The target was bacterial dihydrofolate reductase.

Target sequence: MAKVSIIASIGKYDNALGKNKDLVWRISADLKRFKTLTMGHPIIMGRKTFESIGRVLPGRTNIVITHNKDYDAKGAIVALSLEEALRKANEVESREIFVIGGGEIFNQALPLADKLYLTLIDDRAQGPDVFFPQYKEDFTRKTFEAEGEEGGIRYTWVDLERG

Starting minibinder sequence: MTAEELYKLLGESPEAVFELVMEGLKSGKTLDEAVKEVFKERVKENKDAFKGFNPEELKEAEDLLFDLQAILMIMKNEFSSDDDDDDDD

This is the structural model for those sequences.
């Protein structure tokens, strides 16, 4: 069974998933990290995330969760639940499966996840409306940490495993 | 092609390209649609940089831009509304 991993960027203080003001990330390093981690692995997302993007991300098996069995996912695999998405991902993957959002999918995935790849933004969103679930009690084993700063906004990459 | 090489050819920083893409999203376009339009405009504005690109190379550059912009969107949490499928069509 492949490891189930979540990759997300959240507010350090409030776990906000909502719109960040942060256009100041170190673009090449952050892009390289996400791309390196996910390339060649299944990525699982909710329907609204997929519709916002509009097509599959290249080089990865895209799995879209929706209750609509007739959904035209335009090259993505349709799954009717997170459980089905993980089952279908395991059919093509033996190492690692990535859950990339959004908020409700993260809520469902956290109890099933083995690892978190988080970017912790040292800032607060104004009026956040979506939050990453509480993770600190269960994901206590830090396996990687690095800090950065871009345009006056500090951030920390942290990899966590279930303790 | 690297992300740095691509943005150099486009004549804009990653942040500037993202801002242009976000304007498209605010008007109701998908990321794919917005990136296609921005890529087309940037190629037009930087014809010398793309001189010698065949159609396949142009498509590969566009796909890389889409991938990089999608990663930015995902990592920056530009999905401010609940994106879970709580309503079926």

All structures and mutation effects described here were computed, and none was measured by experiment.

The first mutant combined D32N and D67E. In the starting binder, the initial baseline, Asp32 formed a salt bridge with target Arg55, and Asp67 with target Lys35 and Arg60. The thing to know about this pair is that it left the predicted interaction about level, so it was not kept. Asn32 hydrogen-bonded to Arg55 and Glu67 retained both salt bridges, while binder Ala70 and Asp86 lost contacts.

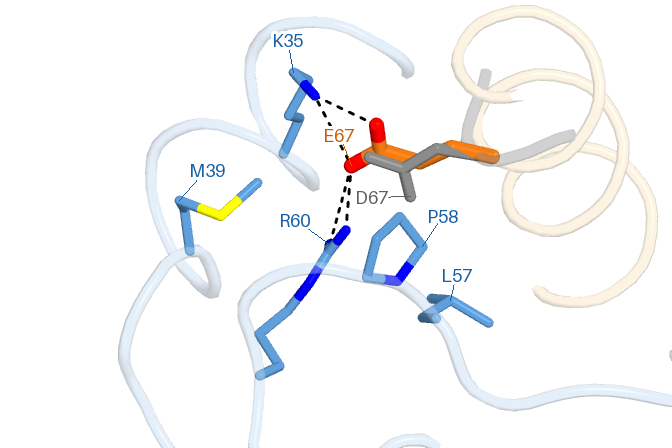
D67E beside target Lys35, Pro58 and Arg60, with the old side chain in gray, the new one in orange and target residues in blue. Only one of the repeated predictions is pictured each time, with dashes for its possible hydrogen bonds; the discussion ignores those that don't recur across predictions.

F66P changed a residue in the binder's fourth helix that lay against target Ile53, Arg55, Leu57 and Pro58. With this mutation, binding was expected to fall far below the baseline. Pro66 only grazed Arg55, and the binder shifted, losing its backbone hydrogen bonds to target Ser52 and Ile53. Removing the ring probably cost nonpolar packing, and proline may also have strained the helix.

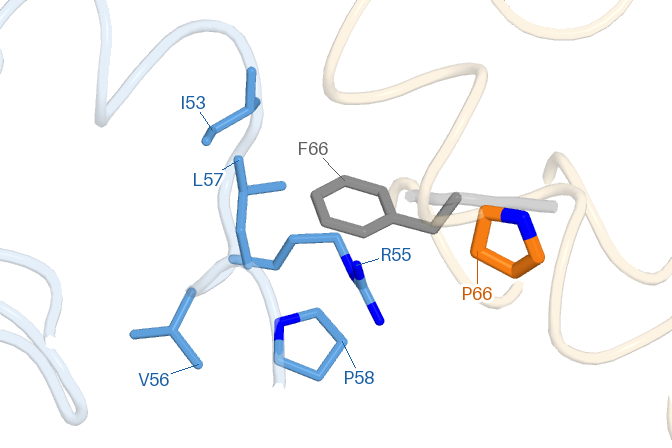
F66P with target Ile53, Arg55, Leu57 and Pro58.

F66W replaced the same ring, together with S81I at a loop residue that brushed target Val130. With these mutations, the complex was predicted to form less readily. Trp66 kept the old partners and added target Val56, while Ile81 made no lasting contact. The binder again shifted and lost those backbone bonds, suggesting that the larger ring did not fit the original arrangement.

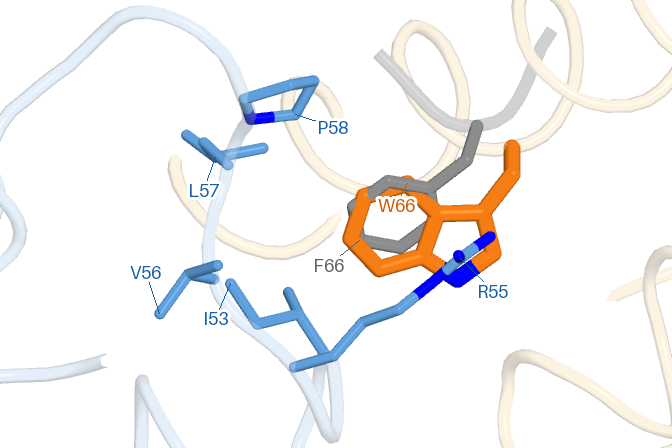
F66W with target Ile53 and Arg55 through Pro58.

D84E and D85E lengthened two residues in the binder's acidic tail. Asp84 sat near the like charge of target Glu104, while Asp85 formed a salt bridge with target Arg47 and hydrogen bonds with Thr66 and His67. The pair left the modelled interaction essentially alone. Both glutamates made only glancing contacts, and binder Asp82 gained a backbone hydrogen bond to target Lys48. The Asp85 contacts therefore seemed dispensable or easily replaced.

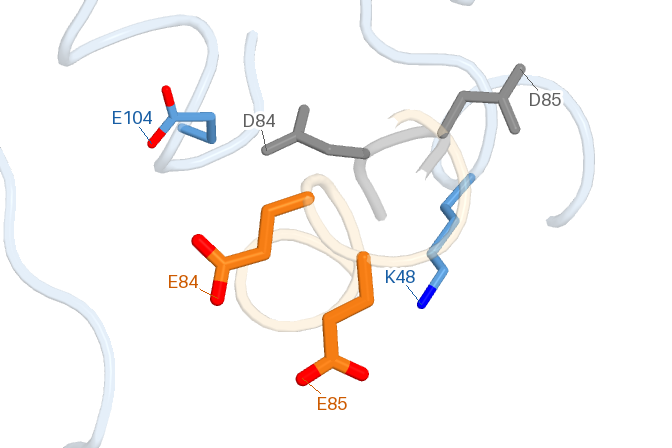
D84E and D85E near target Lys48 and Glu104, with the old binder laid onto the new pose.

F66Q put a polar amide where the binder's ring met target Ile53, Arg55, Leu57 and Pro58. For this mutant, binding was expected to decrease relative to the baseline. Gln66 hydrogen-bonded to Arg55, but the binder moved and lost its backbone pairing. The new bond apparently could not replace burial of a broad nonpolar surface.

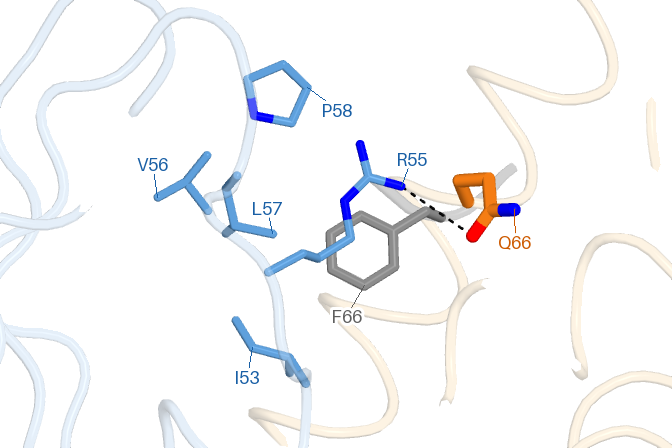
F66Q among target Ile53, Arg55, Leu57 and Pro58.

D32N was then made alone. Besides its salt bridge, Asp32 in the binder's third helix touched target Gly54 and shared a backbone hydrogen bond with Ile53. After this mutation, the complex was predicted to form more readily, and the mutant became the baseline. Asn32 gave up the salt bridge but kept the other contacts, and neighbouring Leu31 gained a backbone hydrogen bond to target Ile53. Better backbone pairing may have outweighed the lost charge. The comparison also suggested that D67E had cancelled this benefit in the first mutant.

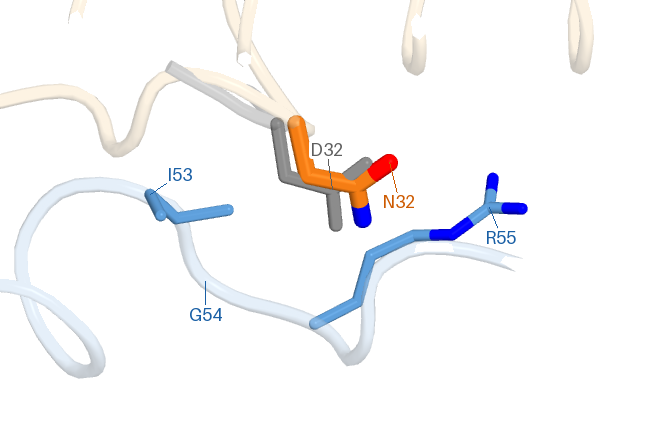
D32N beside target Ile53, Gly54 and Arg55.

D87Q and D88Y altered tail residues that lightly touched target Arg47 and, in the case of Asp88, Lys48. Together they weakened the predicted interaction relative to the new baseline. Gln87 had no stable partner, Tyr88 rested on target His67, and binder Leu31 lost its recently gained bond. That loss may have mattered, although the contacts did not explain how the tail caused it.

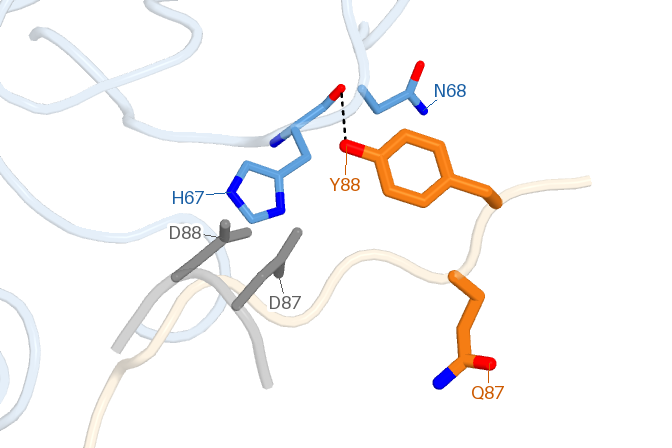
D87Q and D88Y near target His67 and Asn68, with the old binder laid onto the new pose.

A70M enlarged a small residue in the fourth helix that sat against target Leu57. With methionine there, binding was expected to drop sharply. The binder could not be placed reliably, so no new contacts could be read. A plausible explanation was that the helix lay too close to the target to accommodate a long side chain.

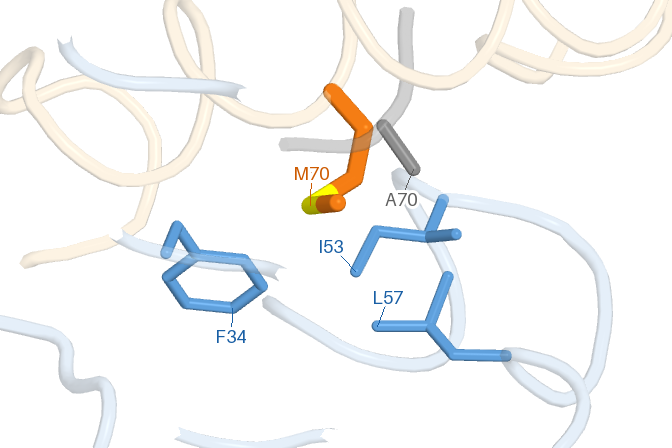
A70M with target Phe34, Ile53 and Leu57.

D67A removed the binder carboxylate that paired with target Lys35 and Arg60 beside Pro58. The complex was predicted to form far less readily, and again no trustworthy arrangement emerged. Since glutamate had preserved both salt bridges and been tolerated alongside D32N, a negative charge here probably helped anchor the helix.

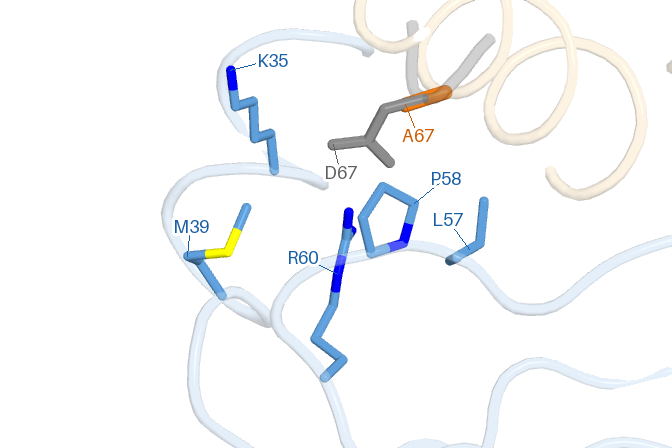
D67A with target Lys35, Pro58 and Arg60.

F66D and D67E changed adjacent binder residues, the ring against target Ile53, Arg55 and Pro58 and the acid facing Lys35 and Arg60. Their combined effect was to weaken the modelled interaction. Asp66 formed a salt bridge with Arg55 and Glu67 held both existing ones, yet the binder shifted and Leu31 lost its backbone bonds. As with glutamine, a polar contact seemed a poor substitute for the ring, though D67E may have contributed.

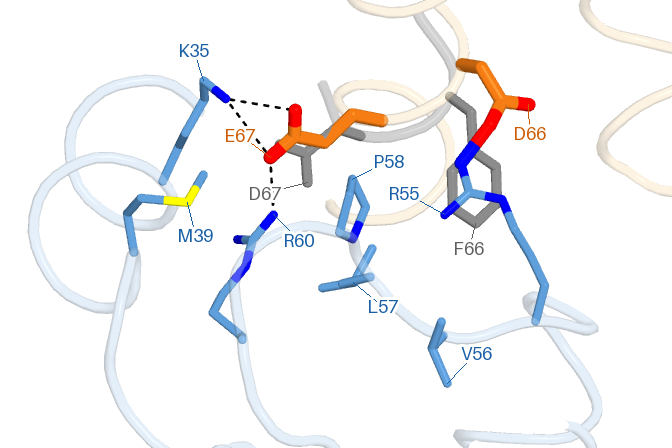
F66D and D67E facing target Lys35, Arg55, Pro58 and Arg60.

N32G and I71V shortened two binder side chains. Asn32 lay along target Ile53 to Arg55, and Ile71 touched target Leu31, Phe34 and Lys35. Once both were changed, binding was expected to decrease greatly. Gly32 made no persistent contact, Val71 no longer reached Lys35, and the binder moved. Flexible glycine may have loosened the backbone pairing while valine reduced packing, but their effects could not be separated.

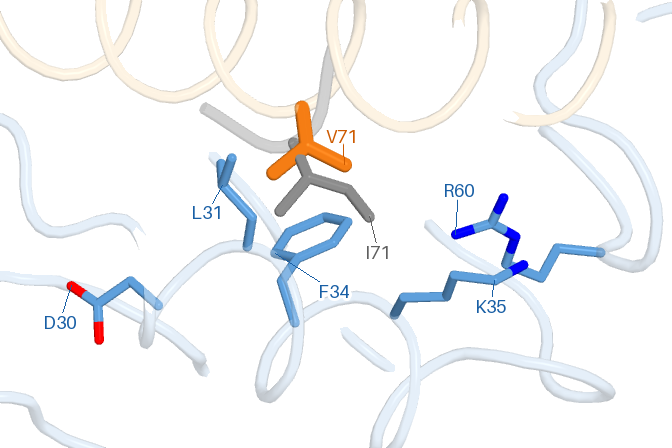
I71V against target Leu31, Phe34 and Lys35.

M75W came with D88S. Binder Met75 reached into a pocket lined by target Ile7, Ala8, Ser9, Asp30 and Phe34, whereas Asp88 only skimmed target Arg47 and Lys48. This mutant's complex was predicted to form much less readily. Trp75 lost Ile7 and Asp30 and picked up target Val24, Ser88 had no steady partner, and the binder was displaced. The bulky indole was the likelier cause, although it was not tested alone.

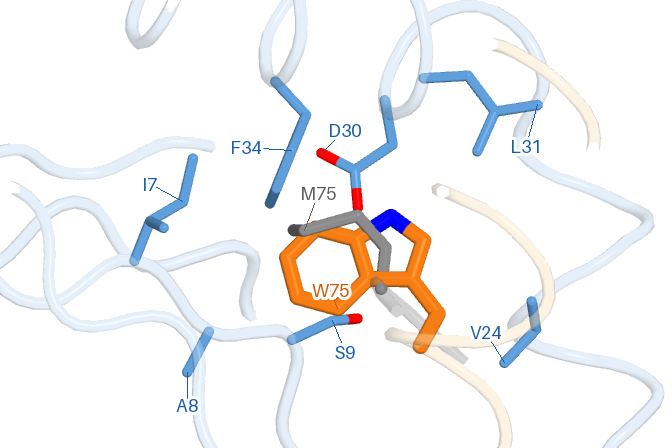
M75W among target Ile7, Ala8, Ser9, Val24, Asp30 and Phe34.

D87M and D88N neutralized the two tail aspartates at the edge of target Arg47 and Lys48. The pair left the predicted interaction much as it was. Met87 grazed target His67, Asn88 had no regular contact, and binder Lys76 and Asn77 each lost an interaction. Charge loss alone was thus unlikely to explain the earlier result with D87Q and D88Y.

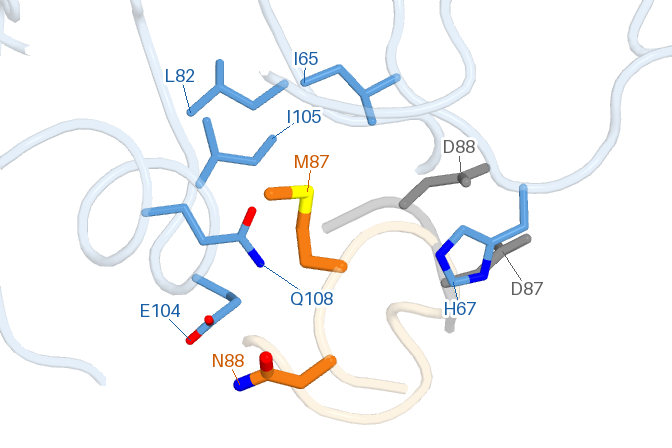
D87M and D88N with target His67, Glu104 and Ile105, with the old binder laid onto the new pose.

E12A and D82L replaced two acidic loop residues, neither in steady contact with the target. Binding was expected to stay level with the baseline. The new side chains found no partners either, which probably explained the indifference, although binder Lys76 no longer rested on target Trp25.

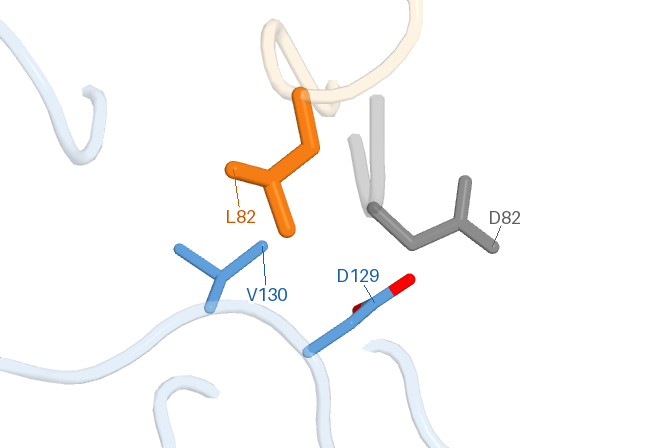
D82L near target Asp129 and Val130.

K76N and E78W lay where the fourth helix gave way to the tail. Lys76 touched target Trp25 and hydrogen-bonded to its backbone, while Glu78 scarcely reached target Lys19. With both mutations, the complex was predicted to form more readily, and they joined D32N in the baseline. Asn76 lay against target Arg26 and bonded to the backbone of Ile27. Trp78 settled on target Leu23, as did binder Phe18 and Met22, and binder Glu19 gained a salt bridge with Arg26. A nonpolar cluster around Leu23 plausibly helped, but neither mutation could be credited separately.

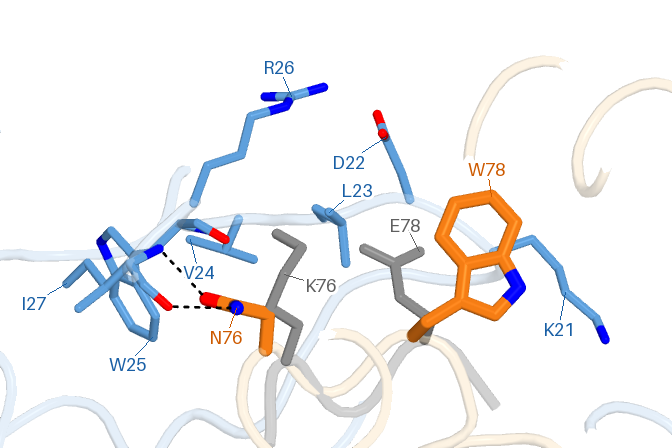
K76N and E78W along target Leu23, Trp25, Arg26 and Ile27.

F66M substituted a flexible nonpolar chain for the ring covering target Ile53, Arg55, Leu57 and Pro58. It weakened the computed interaction relative to the updated baseline. Met66 reached only Ile53 and Arg55, and binder Leu31 lost its backbone bond to Ile53. Together with the other substitutions here, this suggested that the site needed phenylalanine's size and shape as well as its hydrophobicity.

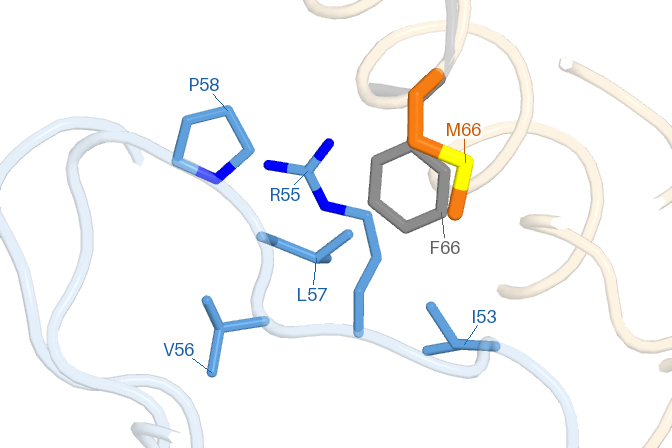
F66M with target Ile53, Arg55, Leu57 and Pro58.

L72I and M75N changed a leucine that touched target Ser28 and Leu31 and the methionine in the pocket by target Ile7 and Phe34. For this pair, binding was expected to decrease. Ile72 exchanged Ser28 for target Arg26. Asn75 touched target Ser9 and hydrogen-bonded to Asp30 but lost Ile7, Ala8 and Phe34, while binder Phe18 and Met22 left target Leu23. The short polar side chain probably underfilled the pocket, though L72I could have shared the blame.

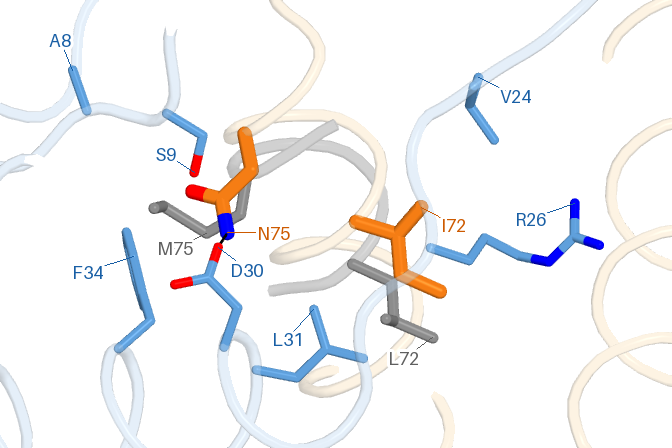
L72I and M75N with target Ser9, Arg26, Asp30, Leu31 and Phe34.

L64I and M75F altered a leucine in marginal contact with target Lys35 and the same pocket methionine. The resulting complex was predicted to form less readily. Ile64 remained peripheral, and Phe75 kept all of methionine's partners while adding target Thr119. The contacts did not explain the decline, though a rigid ring may have fitted less comfortably than a flexible chain.

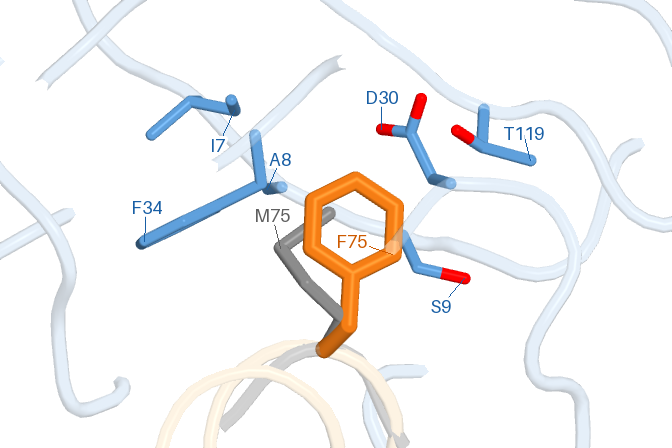
M75F among target Ile7, Ala8, Ser9, Asp30, Phe34 and Thr119.

The best design overall carried D32N, K76N and E78W. Its interface was modelled with confidence, and its predicted binding was far better than that of the starting binder.

Final sequence: MTAEELYKLLGESPEAVFELVMEGLKSGKTLNEAVKEVFKERVKENKDAFKGFNPEELKEAEDLLFDLQAILMIMNNWFSSDDDDDDDD

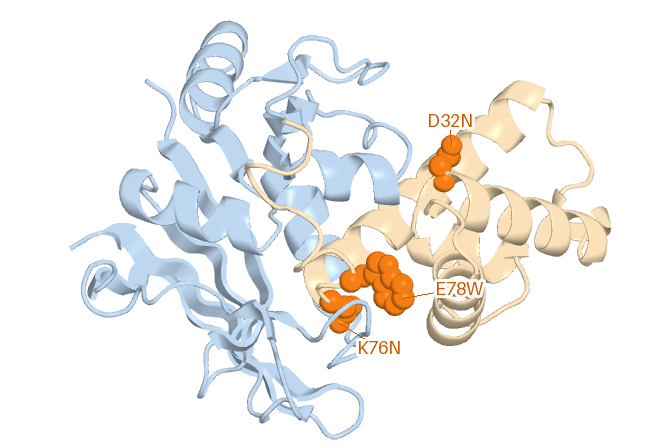
The whole final complex, with the target in pale blue, the binder in pale orange and the side chains of Asn32, Asn76 and Trp78 as orange spheres.

Against this target, the predictions favored a closely fitted fourth helix in the binder. They preferred phenylalanine at position 66 over target Ile53, Arg55, Leu57 and Pro58, an acid at 67 (probably best as aspartate) facing target Lys35 and Arg60, and a small residue at 70. Mutants with paired changes also pointed to isoleucine at 71 against target Leu31 and Phe34, and to flexible, nonpolar methionine at 75 in the pocket by target Ile7.

Around that helix, the predictions favored asparagine at binder position 32, where the backbone paired with the target near Ser52 and Ile53. They also favored Asn76 together with Trp78, offering a hydrogen bond to the backbone of target Ile27 and an aromatic face to Leu23. The acidic tail tolerated several substitutions, though not D87Q with D88Y, and none improved predicted binding. The changes to avoid were replacing Phe66, removing the charge at 67, adding bulk at 70 and, less certainly, placing glycine at 32 or a ring or short polar side chain at 75. An added side-chain contact was no gain in these models when it came with a shift that broke the backbone pairing.